# A nanobody against the sporulation protein YabP

Let us begin with a phenylalanine. It sits on a strand of our target, the Eubacteriales sporulation protein YabP, an aromatic ring in a site otherwise rich in aspartates and glutamates.

Here is the target, possibly one domain of the protein: MSDEFNKKKHTFFMANRETAEISGVTDVDSFNEEEITAVTDYGEMMIKGSGLQVEALDLETGVLKIGGNVAAVVYTERKVSKSKFGRLFS

And here is the starting nanobody: QVQLQESGGGLVQPGGSLRLSCAASGSIFRYNTMGWYRQTPGNQRELVATISIRGRTSYADSLKGRFTISRENAENTVYLQMNSLKPEDTAIYYCKYMGLPAGGRLIQYWGQGTQVTVSS

Predicted complex (target, then binder):
Amino acid sequence: MSDEFNKKKHTFFMANRETAEISGVTDVDSFNEEEITAVTDYGEMMIKGSGLQVEALDLETGVLKIGGNVAAVVYTERKVSKSKFGRLFS
Amino acid sequence: QVQLQESGGGLVQPGGSLRLSCAASGSIFRYNTMGWYRQTPGNQRELVATISIRGRTSYADSLKGRFTISRENAENTVYLQMNSLKPEDTAIYYCKYMGLPAGGRLIQYWGQGTQVTVSS
């Protein structure tokens, strides 16, 4: 586990909006044919599209590879964690 | 190996409600998304709704407001609450489990399907 002082380098490389390789991935949340959500030290990354699939995930190296048709890539700040009374939706 | 058990389908009159459930068992992956798809004869399965292990939901646009997906992680069970049912909702509803193992690619499992029929 990296310390808070050593943010894991994050890169996003995409070719033709059909393939993408993402580094610095520390966690994954949602994945279906229209949406993939990954966590980085620089925010939550949401990839929207069609025919999306996860082709590889290696959390030891922090690499996520996806295929399909990419329509949008959005970063949001990680909000306060869910609790019994607190849920945040952007 | 993941096994899926669907229930809750059946015959209902227009305007009625049904609640589908799907329980996943076996070697459950830490990273998973579950959902419901439906299929009419002669057509491909279409996405209805998915929900991630952390509760992030996604719905087909045409179904917004009538269907609600939820899950209980302690039981690895996903639910689809279907309200205001219409004859066009008649289909086989399939549960899908998408698991993401460390160091691997996405693995998909399908349930056997449960029939929903909306008719007078």

Every structure and binding outcome you will meet came from computation, and none was measured. Residues are numbered sequentially along each chain, without an antibody scheme. A script chose the mutations, making each variant from the best design so far, which I will call the template.

## 1. p.Ala102Arg

Introducing p.Ala102Arg into CDR3 left predicted binding about intact. Alanine had only grazed the target's Leu57. Arginine also brushed Asp58 but formed no salt bridge, so the added charge apparently went unused. The template stayed.

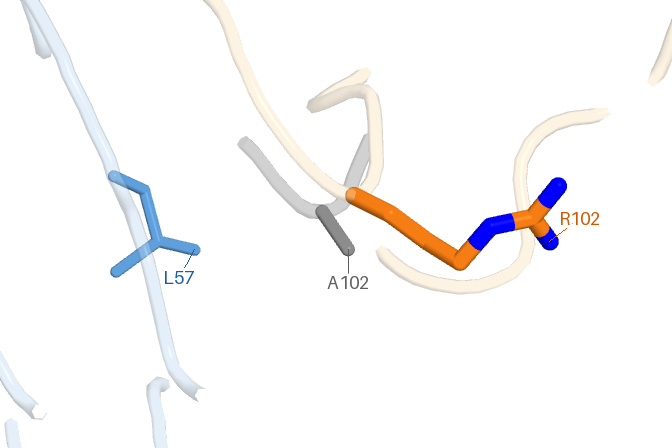
Close-up of p.Ala102Arg near target Leu57, with the old side chain gray, the new one orange and target residues blue. Only one of the repeated predictions is pictured each time, with dashes for its possible hydrogen bonds; the discussion ignores those that don't recur across predictions.

## 2. p.Leu106Val

For p.Leu106Val, also in CDR3, the predicted effect on binding was favorable. Like leucine, valine packed against the target's Phe31 and kept a backbone hydrogen bond to Val54. What changed was next door, where binder Arg105 gained a salt bridge to target Glu55. Perhaps the branched, strand-friendly valine settled this stretch. This became the template.

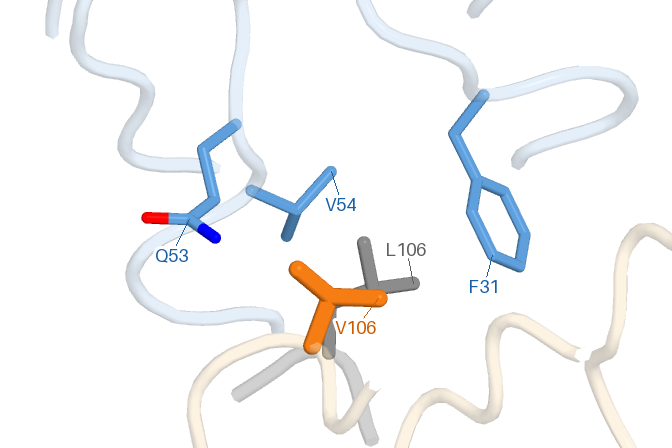
Close-up of p.Leu106Val with target Phe31, Gln53 and Val54.

## 3. p.Thr33Val

The CDR1 mutation p.Thr33Val was expected to weaken binding. Threonine had lain against the target's Phe31 and hydrogen-bonded to its backbone. Valine, similar in shape but lacking the hydroxyl, met target Asp29 instead, and the nanobody docked differently. In this template the hydrogen bond may have helped fix the pose, and threonine stayed.

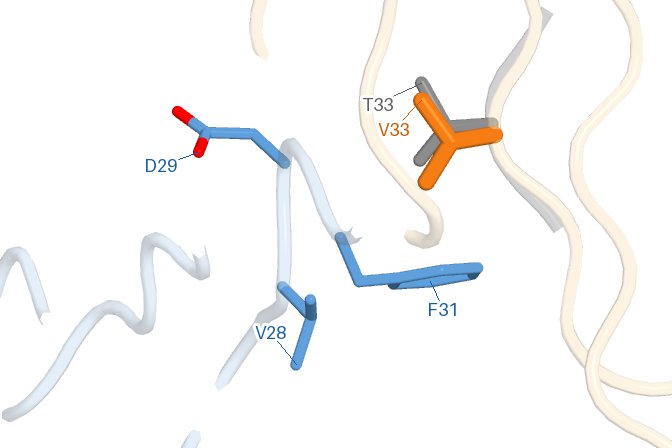
Close-up of p.Thr33Val with target Val28, Asp29 and Phe31, the old binder laid onto the new pose.

## 4. p.Pro101Met

Predicted affinity for p.Pro101Met declined from the template's. This CDR3 proline had scarcely reached the target's Leu57, and methionine found no steady partner. Among other losses, binder Gly103 gave up its backbone hydrogen bond to Leu57, suggesting that the rigid proline had shaped the loop. The mutation was dropped.

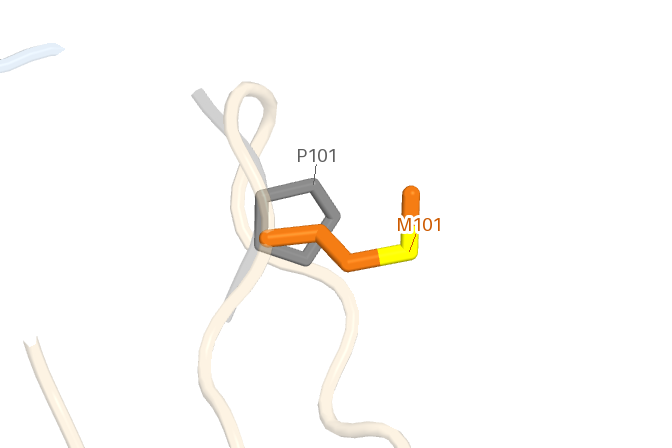
Close-up of p.Pro101Met, with no target residue near enough to draw.

## 5. p.Ser52Tyr

With p.Ser52Tyr, the modelled complex seemed far more loosely bound. The CDR2 serine had nestled against the target's Asp29 and Ser30, hydrogen-bonding to the aspartate. Tyrosine yielded no reliable pose, plausibly because its ring could not fit. Serine stayed.

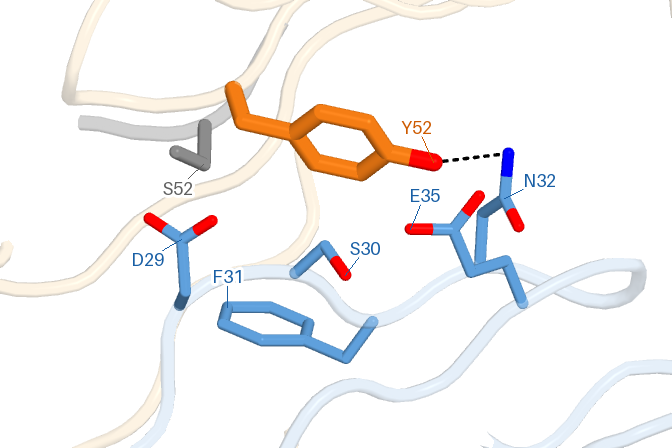
Close-up of p.Ser52Tyr with target Asp29, Ser30, Phe31, Asn32 and Glu35.

## 6. p.Arg105Gly

Compared with the template, p.Arg105Gly in CDR3 produced looser predicted binding. Arginine had hydrogen-bonded to the target's Gln53 and formed a salt bridge with Glu55, whereas glycine merely skimmed the strand. Binder Val106 also left target Phe31, and binder Gly103 lost its bond to target Leu57, so added flexibility may have unsettled the loop. The template was kept.

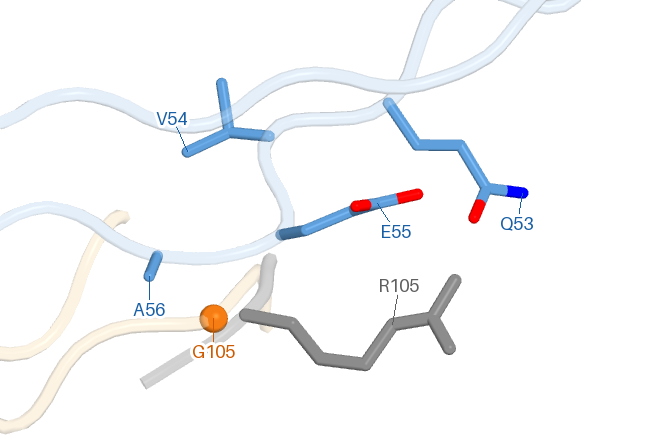
Close-up of p.Arg105Gly with target Gln53, Val54, Glu55 and Ala56.

## 7. p.Tyr31Ile

Introducing p.Tyr31Ile into CDR1 raised predicted binding. Tyrosine had hydrogen-bonded to the target's Asp27 and rested on Leu59. Isoleucine lay against target Val28 and Phe31, while binder Arg30 took up Asp27 in a salt bridge. The neighbors seemed to divide the work, one serving the nonpolar patch and the other the acid. This became the template.

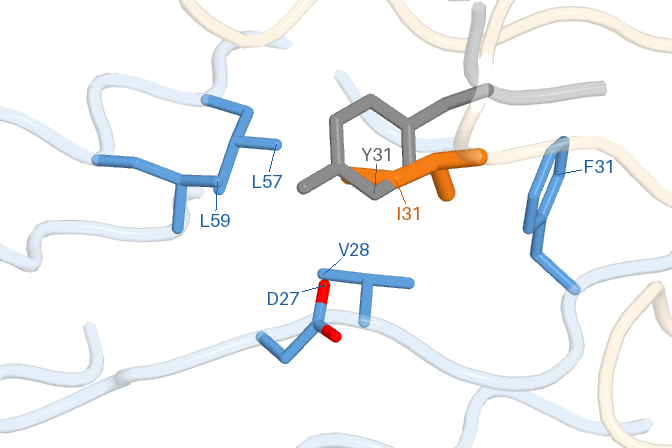
Close-up of p.Tyr31Ile with target Asp27, Val28, Phe31, Leu57 and Leu59.

## 8. p.Ile31Val

For p.Ile31Val, the computed verdict on binding was strongly unfavorable. One carbon shorter, valine kept the target's Val28 but no longer reached Phe31. Over in CDR3, binder Ala102 lost its packing and backbone bond with target Leu59, although Gly103 bonded to target Leu57. Underfilling the patch may have shifted that loop, but the contacts hardly explain so large a drop. Isoleucine stayed.

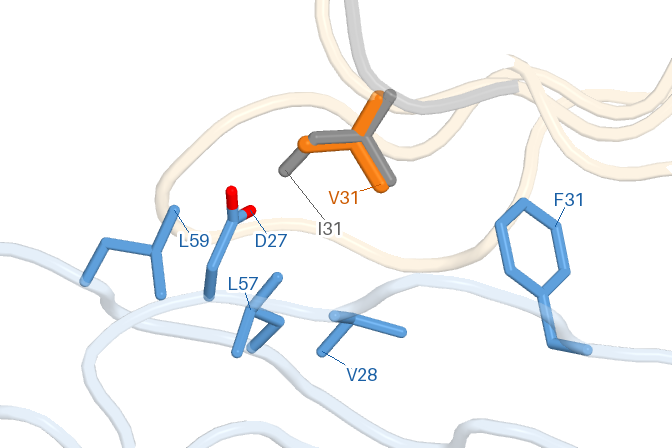
Close-up of p.Ile31Val with target Asp27, Val28, Phe31, Leu57 and Leu59.

## 9. p.Thr33Val

On the current template, p.Thr33Val was expected to improve binding. Threonine's hydrogen bond to the target backbone went again, but now valine packed against target Ser30 and Phe31. Binder Ser58 gained a hydrogen bond to target Asn32, while binder Ile31 slipped off Phe31. Notice that only p.Tyr31Ile separated this from the earlier attempt, so the effect apparently depended on that neighbor. This became the template.

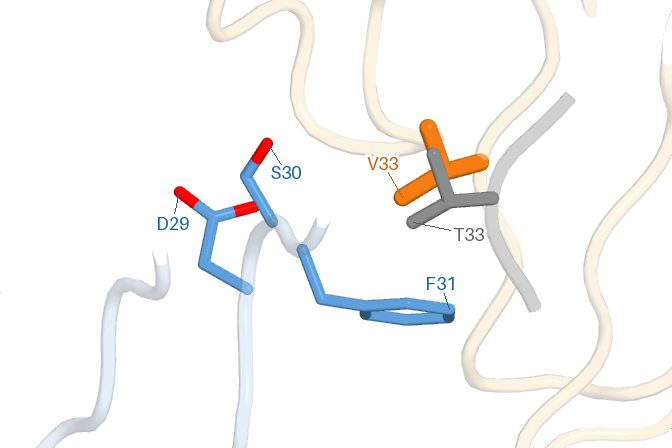
Close-up of p.Thr33Val with target Asp29, Ser30 and Phe31.

## 10. p.Gly103Arg + p.Arg105Ile

Predicted affinity for p.Gly103Arg + p.Arg105Ile, both in CDR3, improved on the template's. Where glycine had made only glancing contact, Arg103 formed salt bridges with the target's Asp58 and Glu60. Ile105 gave up arginine's hydrogen bond to the backbone of target Glu55 and just brushed the strand. Charge pairing is a tempting explanation, but neither mutation was tested alone. Both entered the template.

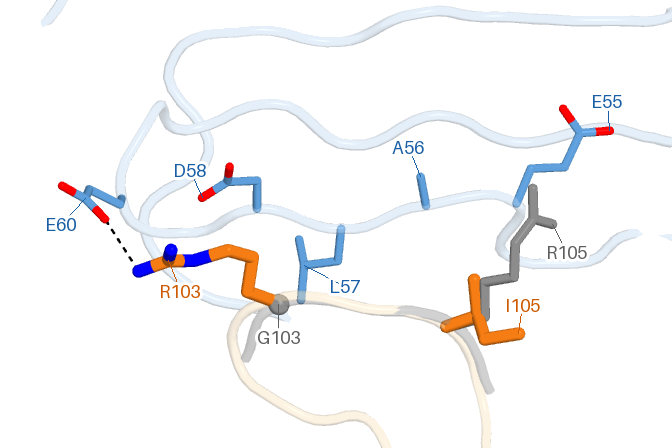
Close-up of p.Gly103Arg + p.Arg105Ile with target Glu55, Ala56, Leu57, Asp58 and Glu60.

## 11. p.Arg56Ser + p.Leu100Glu

With p.Arg56Ser + p.Leu100Glu, the modelled complex seemed far looser. In CDR2, Arg56 had paired with the target's Asp29 and Glu44. In CDR3, Leu100 had covered target Val28, Phe31, Val54 and Leu57. No dependable pose remained. Removing those salt bridges or putting an acid on a nonpolar patch could each have been responsible. Neither mutation was kept.

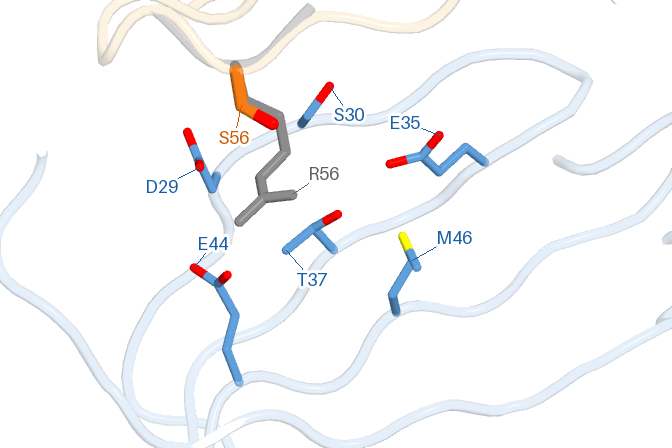
Close-up of p.Arg56Ser with target Asp29, Ser30, Thr37 and Glu44, the variant laid onto the earlier design's pose.

## 12. p.Asn32Asp

Against the template, p.Asn32Asp in CDR1 produced roughly equivalent predicted binding. Asparagine had grazed the target's Phe31, and aspartate grazed Asp29. So marginal a contact probably explains why an acid was tolerated near another acid. The template stayed.

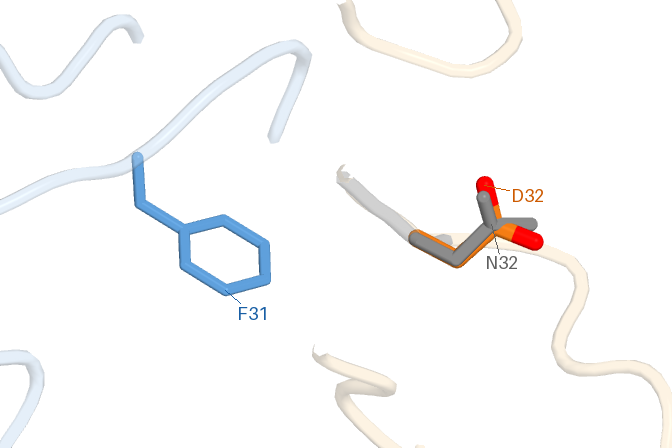
Close-up of binder p.Asn32Asp with target Phe31.

## 13. p.Arg54Lys

Introducing p.Arg54Lys into CDR2 left predicted binding essentially intact. Lysine leaned on the target's Asp29, as arginine had, and added a salt bridge to Asp27. That brought no evident benefit, perhaps because binder Arg30 already served that acid. Arginine stayed.

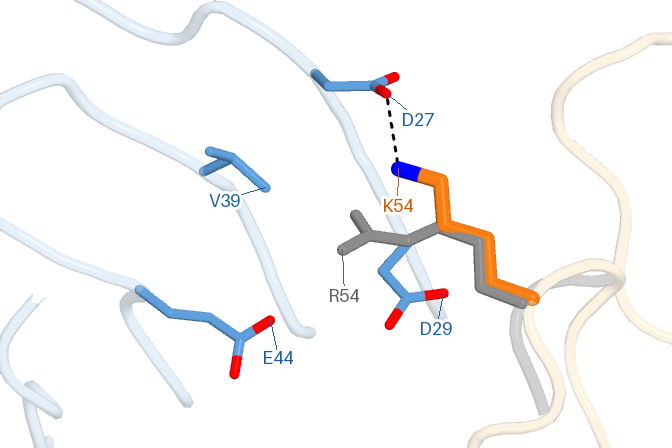
Close-up of p.Arg54Lys with target Asp27, Asp29, Val39 and Glu44.

## 14. p.Arg54Phe

For p.Arg54Phe, the predicted effect on binding was neutral. The ring took over arginine's packing against the target's Asp29. With lysine and phenylalanine both tolerated, charge seemed unnecessary here. The template was unchanged.

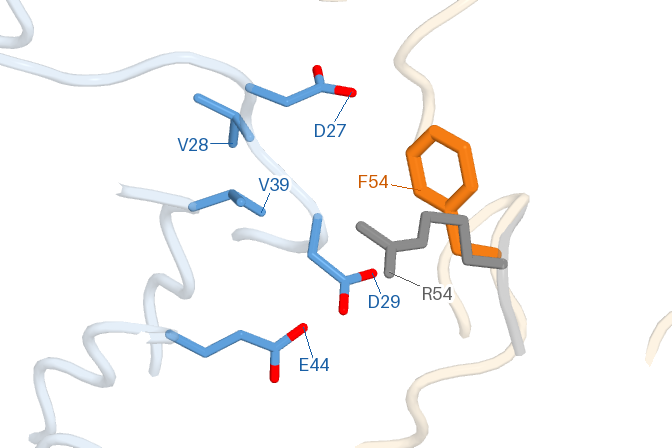
Close-up of p.Arg54Phe with target Asp27, Val28, Asp29, Val39 and Glu44.

## 15. p.Ser52Pro

Back at the CDR2 serine, p.Ser52Pro was expected to weaken binding greatly. Proline still touched the target's Ser30 but could not hydrogen-bond to Asp29. Binder Arg56 lost its salt bridge to that aspartate, which binder Arg54 picked up. Small size alone was apparently insufficient, and serine stayed.

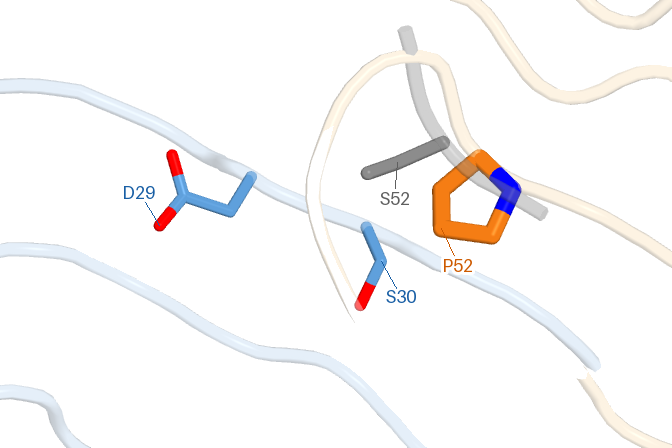
Close-up of p.Ser52Pro with target Asp29 and Ser30.

## 16. p.Arg56His + p.Leu100Tyr

Predicted affinity for p.Arg56His + p.Leu100Tyr fell far below the template's. The shorter histidine hydrogen-bonded to the target's Glu35, abandoning the salt bridges to Asp29 and Glu44. Tyrosine kept much of leucine's packing and bonded to the backbone of target Val54, but lost Val28. The new hydrogen bonds seemed poor compensation, though we cannot apportion the loss between the mutations. Both were dropped.

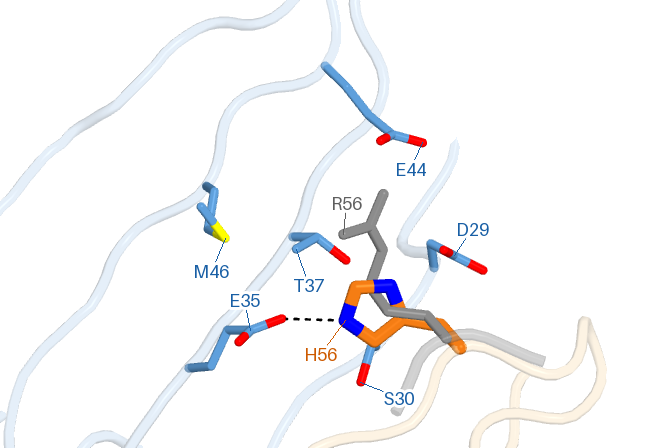
Close-up of p.Arg56His with target Asp29, Ser30, Glu35, Thr37 and Glu44.

## 17. p.Ser58Ile + p.Arg103Lys

With p.Ser58Ile + p.Arg103Lys, the modelled complex seemed about as tightly bound. In CDR2, isoleucine traded serine's hydrogen bond to the target's Asn32 for packing against Asn32 and Glu35. Lysine kept the salt bridge to target Asp58 but not Glu60, and binder Lys96 lost its bridge to target Glu33. Gains and losses may have cancelled. The template stayed.

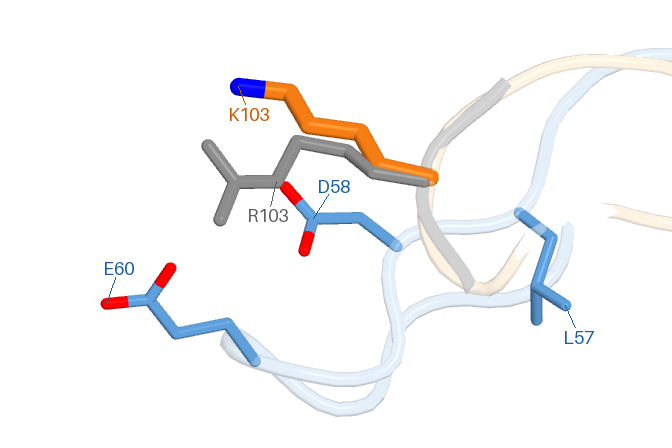
Close-up of p.Arg103Lys with target Leu57, Asp58 and Glu60.

## 18. p.Ser52Asp

Relative to the template, p.Ser52Asp produced much looser predicted binding. Aspartate still fitted against the target's Asp29 and Ser30, but lost the hydrogen bond and set like charges together. Framework Tyr37 of the binder also let go of target Glu33. Taken with tyrosine and proline, this suggested a need for a small hydrogen-bond donor. Serine stayed.

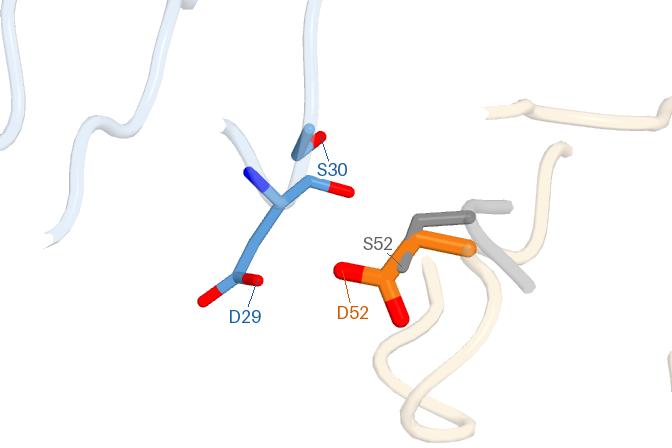
Close-up of p.Ser52Asp with target Asp29 and Ser30.

## 19. p.Leu100Asn + p.Ala102Pro

Introducing p.Leu100Asn + p.Ala102Pro into CDR3 lowered predicted binding. Polar asparagine kept the target's Leu57 but lost Val28, Phe31 and Val54. Proline preserved alanine's packing and backbone bond with target Leu59. The lost nonpolar contact was the likelier cause, though it was not isolated. Neither mutation was kept.

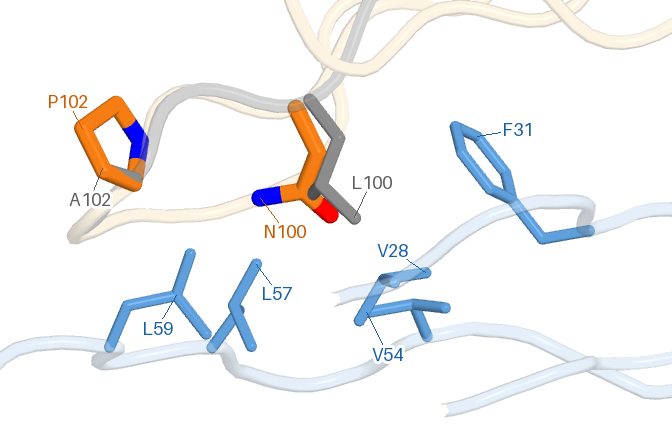
Close-up of p.Leu100Asn + p.Ala102Pro with target Val28, Phe31, Val54, Leu57 and Leu59.

## What this target wants

The best design was variant 10, carrying p.Tyr31Ile + p.Thr33Val + p.Gly103Arg + p.Arg105Ile + p.Leu106Val. Its interface was modelled with confidence, and its predicted binding was far better than the starting nanobody's.

Here is its sequence: QVQLQESGGGLVQPGGSLRLSCAASGSIFRINVMGWYRQTPGNQRELVATISIRGRTSYADSLKGRFTISRENAENTVYLQMNSLKPEDTAIYYCKYMGLPARGIVIQYWGQGTQVTVSS

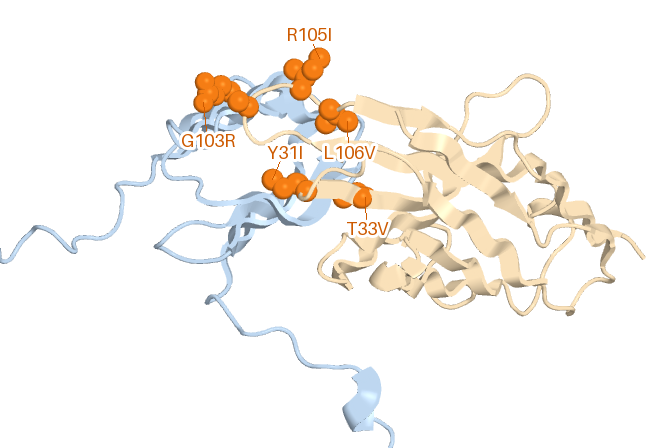
The whole final complex, with the target pale blue, the binder pale orange and side chains that differ from the start as orange spheres.

So we return to the target's Phe31. The predictions favored covering it and nearby Val28, Val54 and Leu57 with nonpolar side chains: binder Ile31, Met98, Leu100 and Val106, joined by Val33 once Ile31 was present. They also favored a CDR3 that kept Pro101, with the backbone of binder Ala102 and Gly104 bonded to target Leu59 and Leu57.

Around that core, the preferred design met acids with bases. Binder Arg30 paired with target Asp27, Arg56 with Asp29 and Glu44, Lys96 with Glu33, and Arg103 with Asp58 and Glu60. Binder Tyr37 and Thr50 hydrogen-bonded to target Glu33 and Asn32, and the small hydroxyl of binder Ser52 to target Asp29. Binder positions 32 and 54 tolerated the changes tried, and extra salt bridges did not always help.

The predictions argued against bulk, proline or an acid at binder position 52, valine at 31, and glycine at 105. They also disfavored every variant that replaced Arg56 or Leu100, although neither was ever changed alone.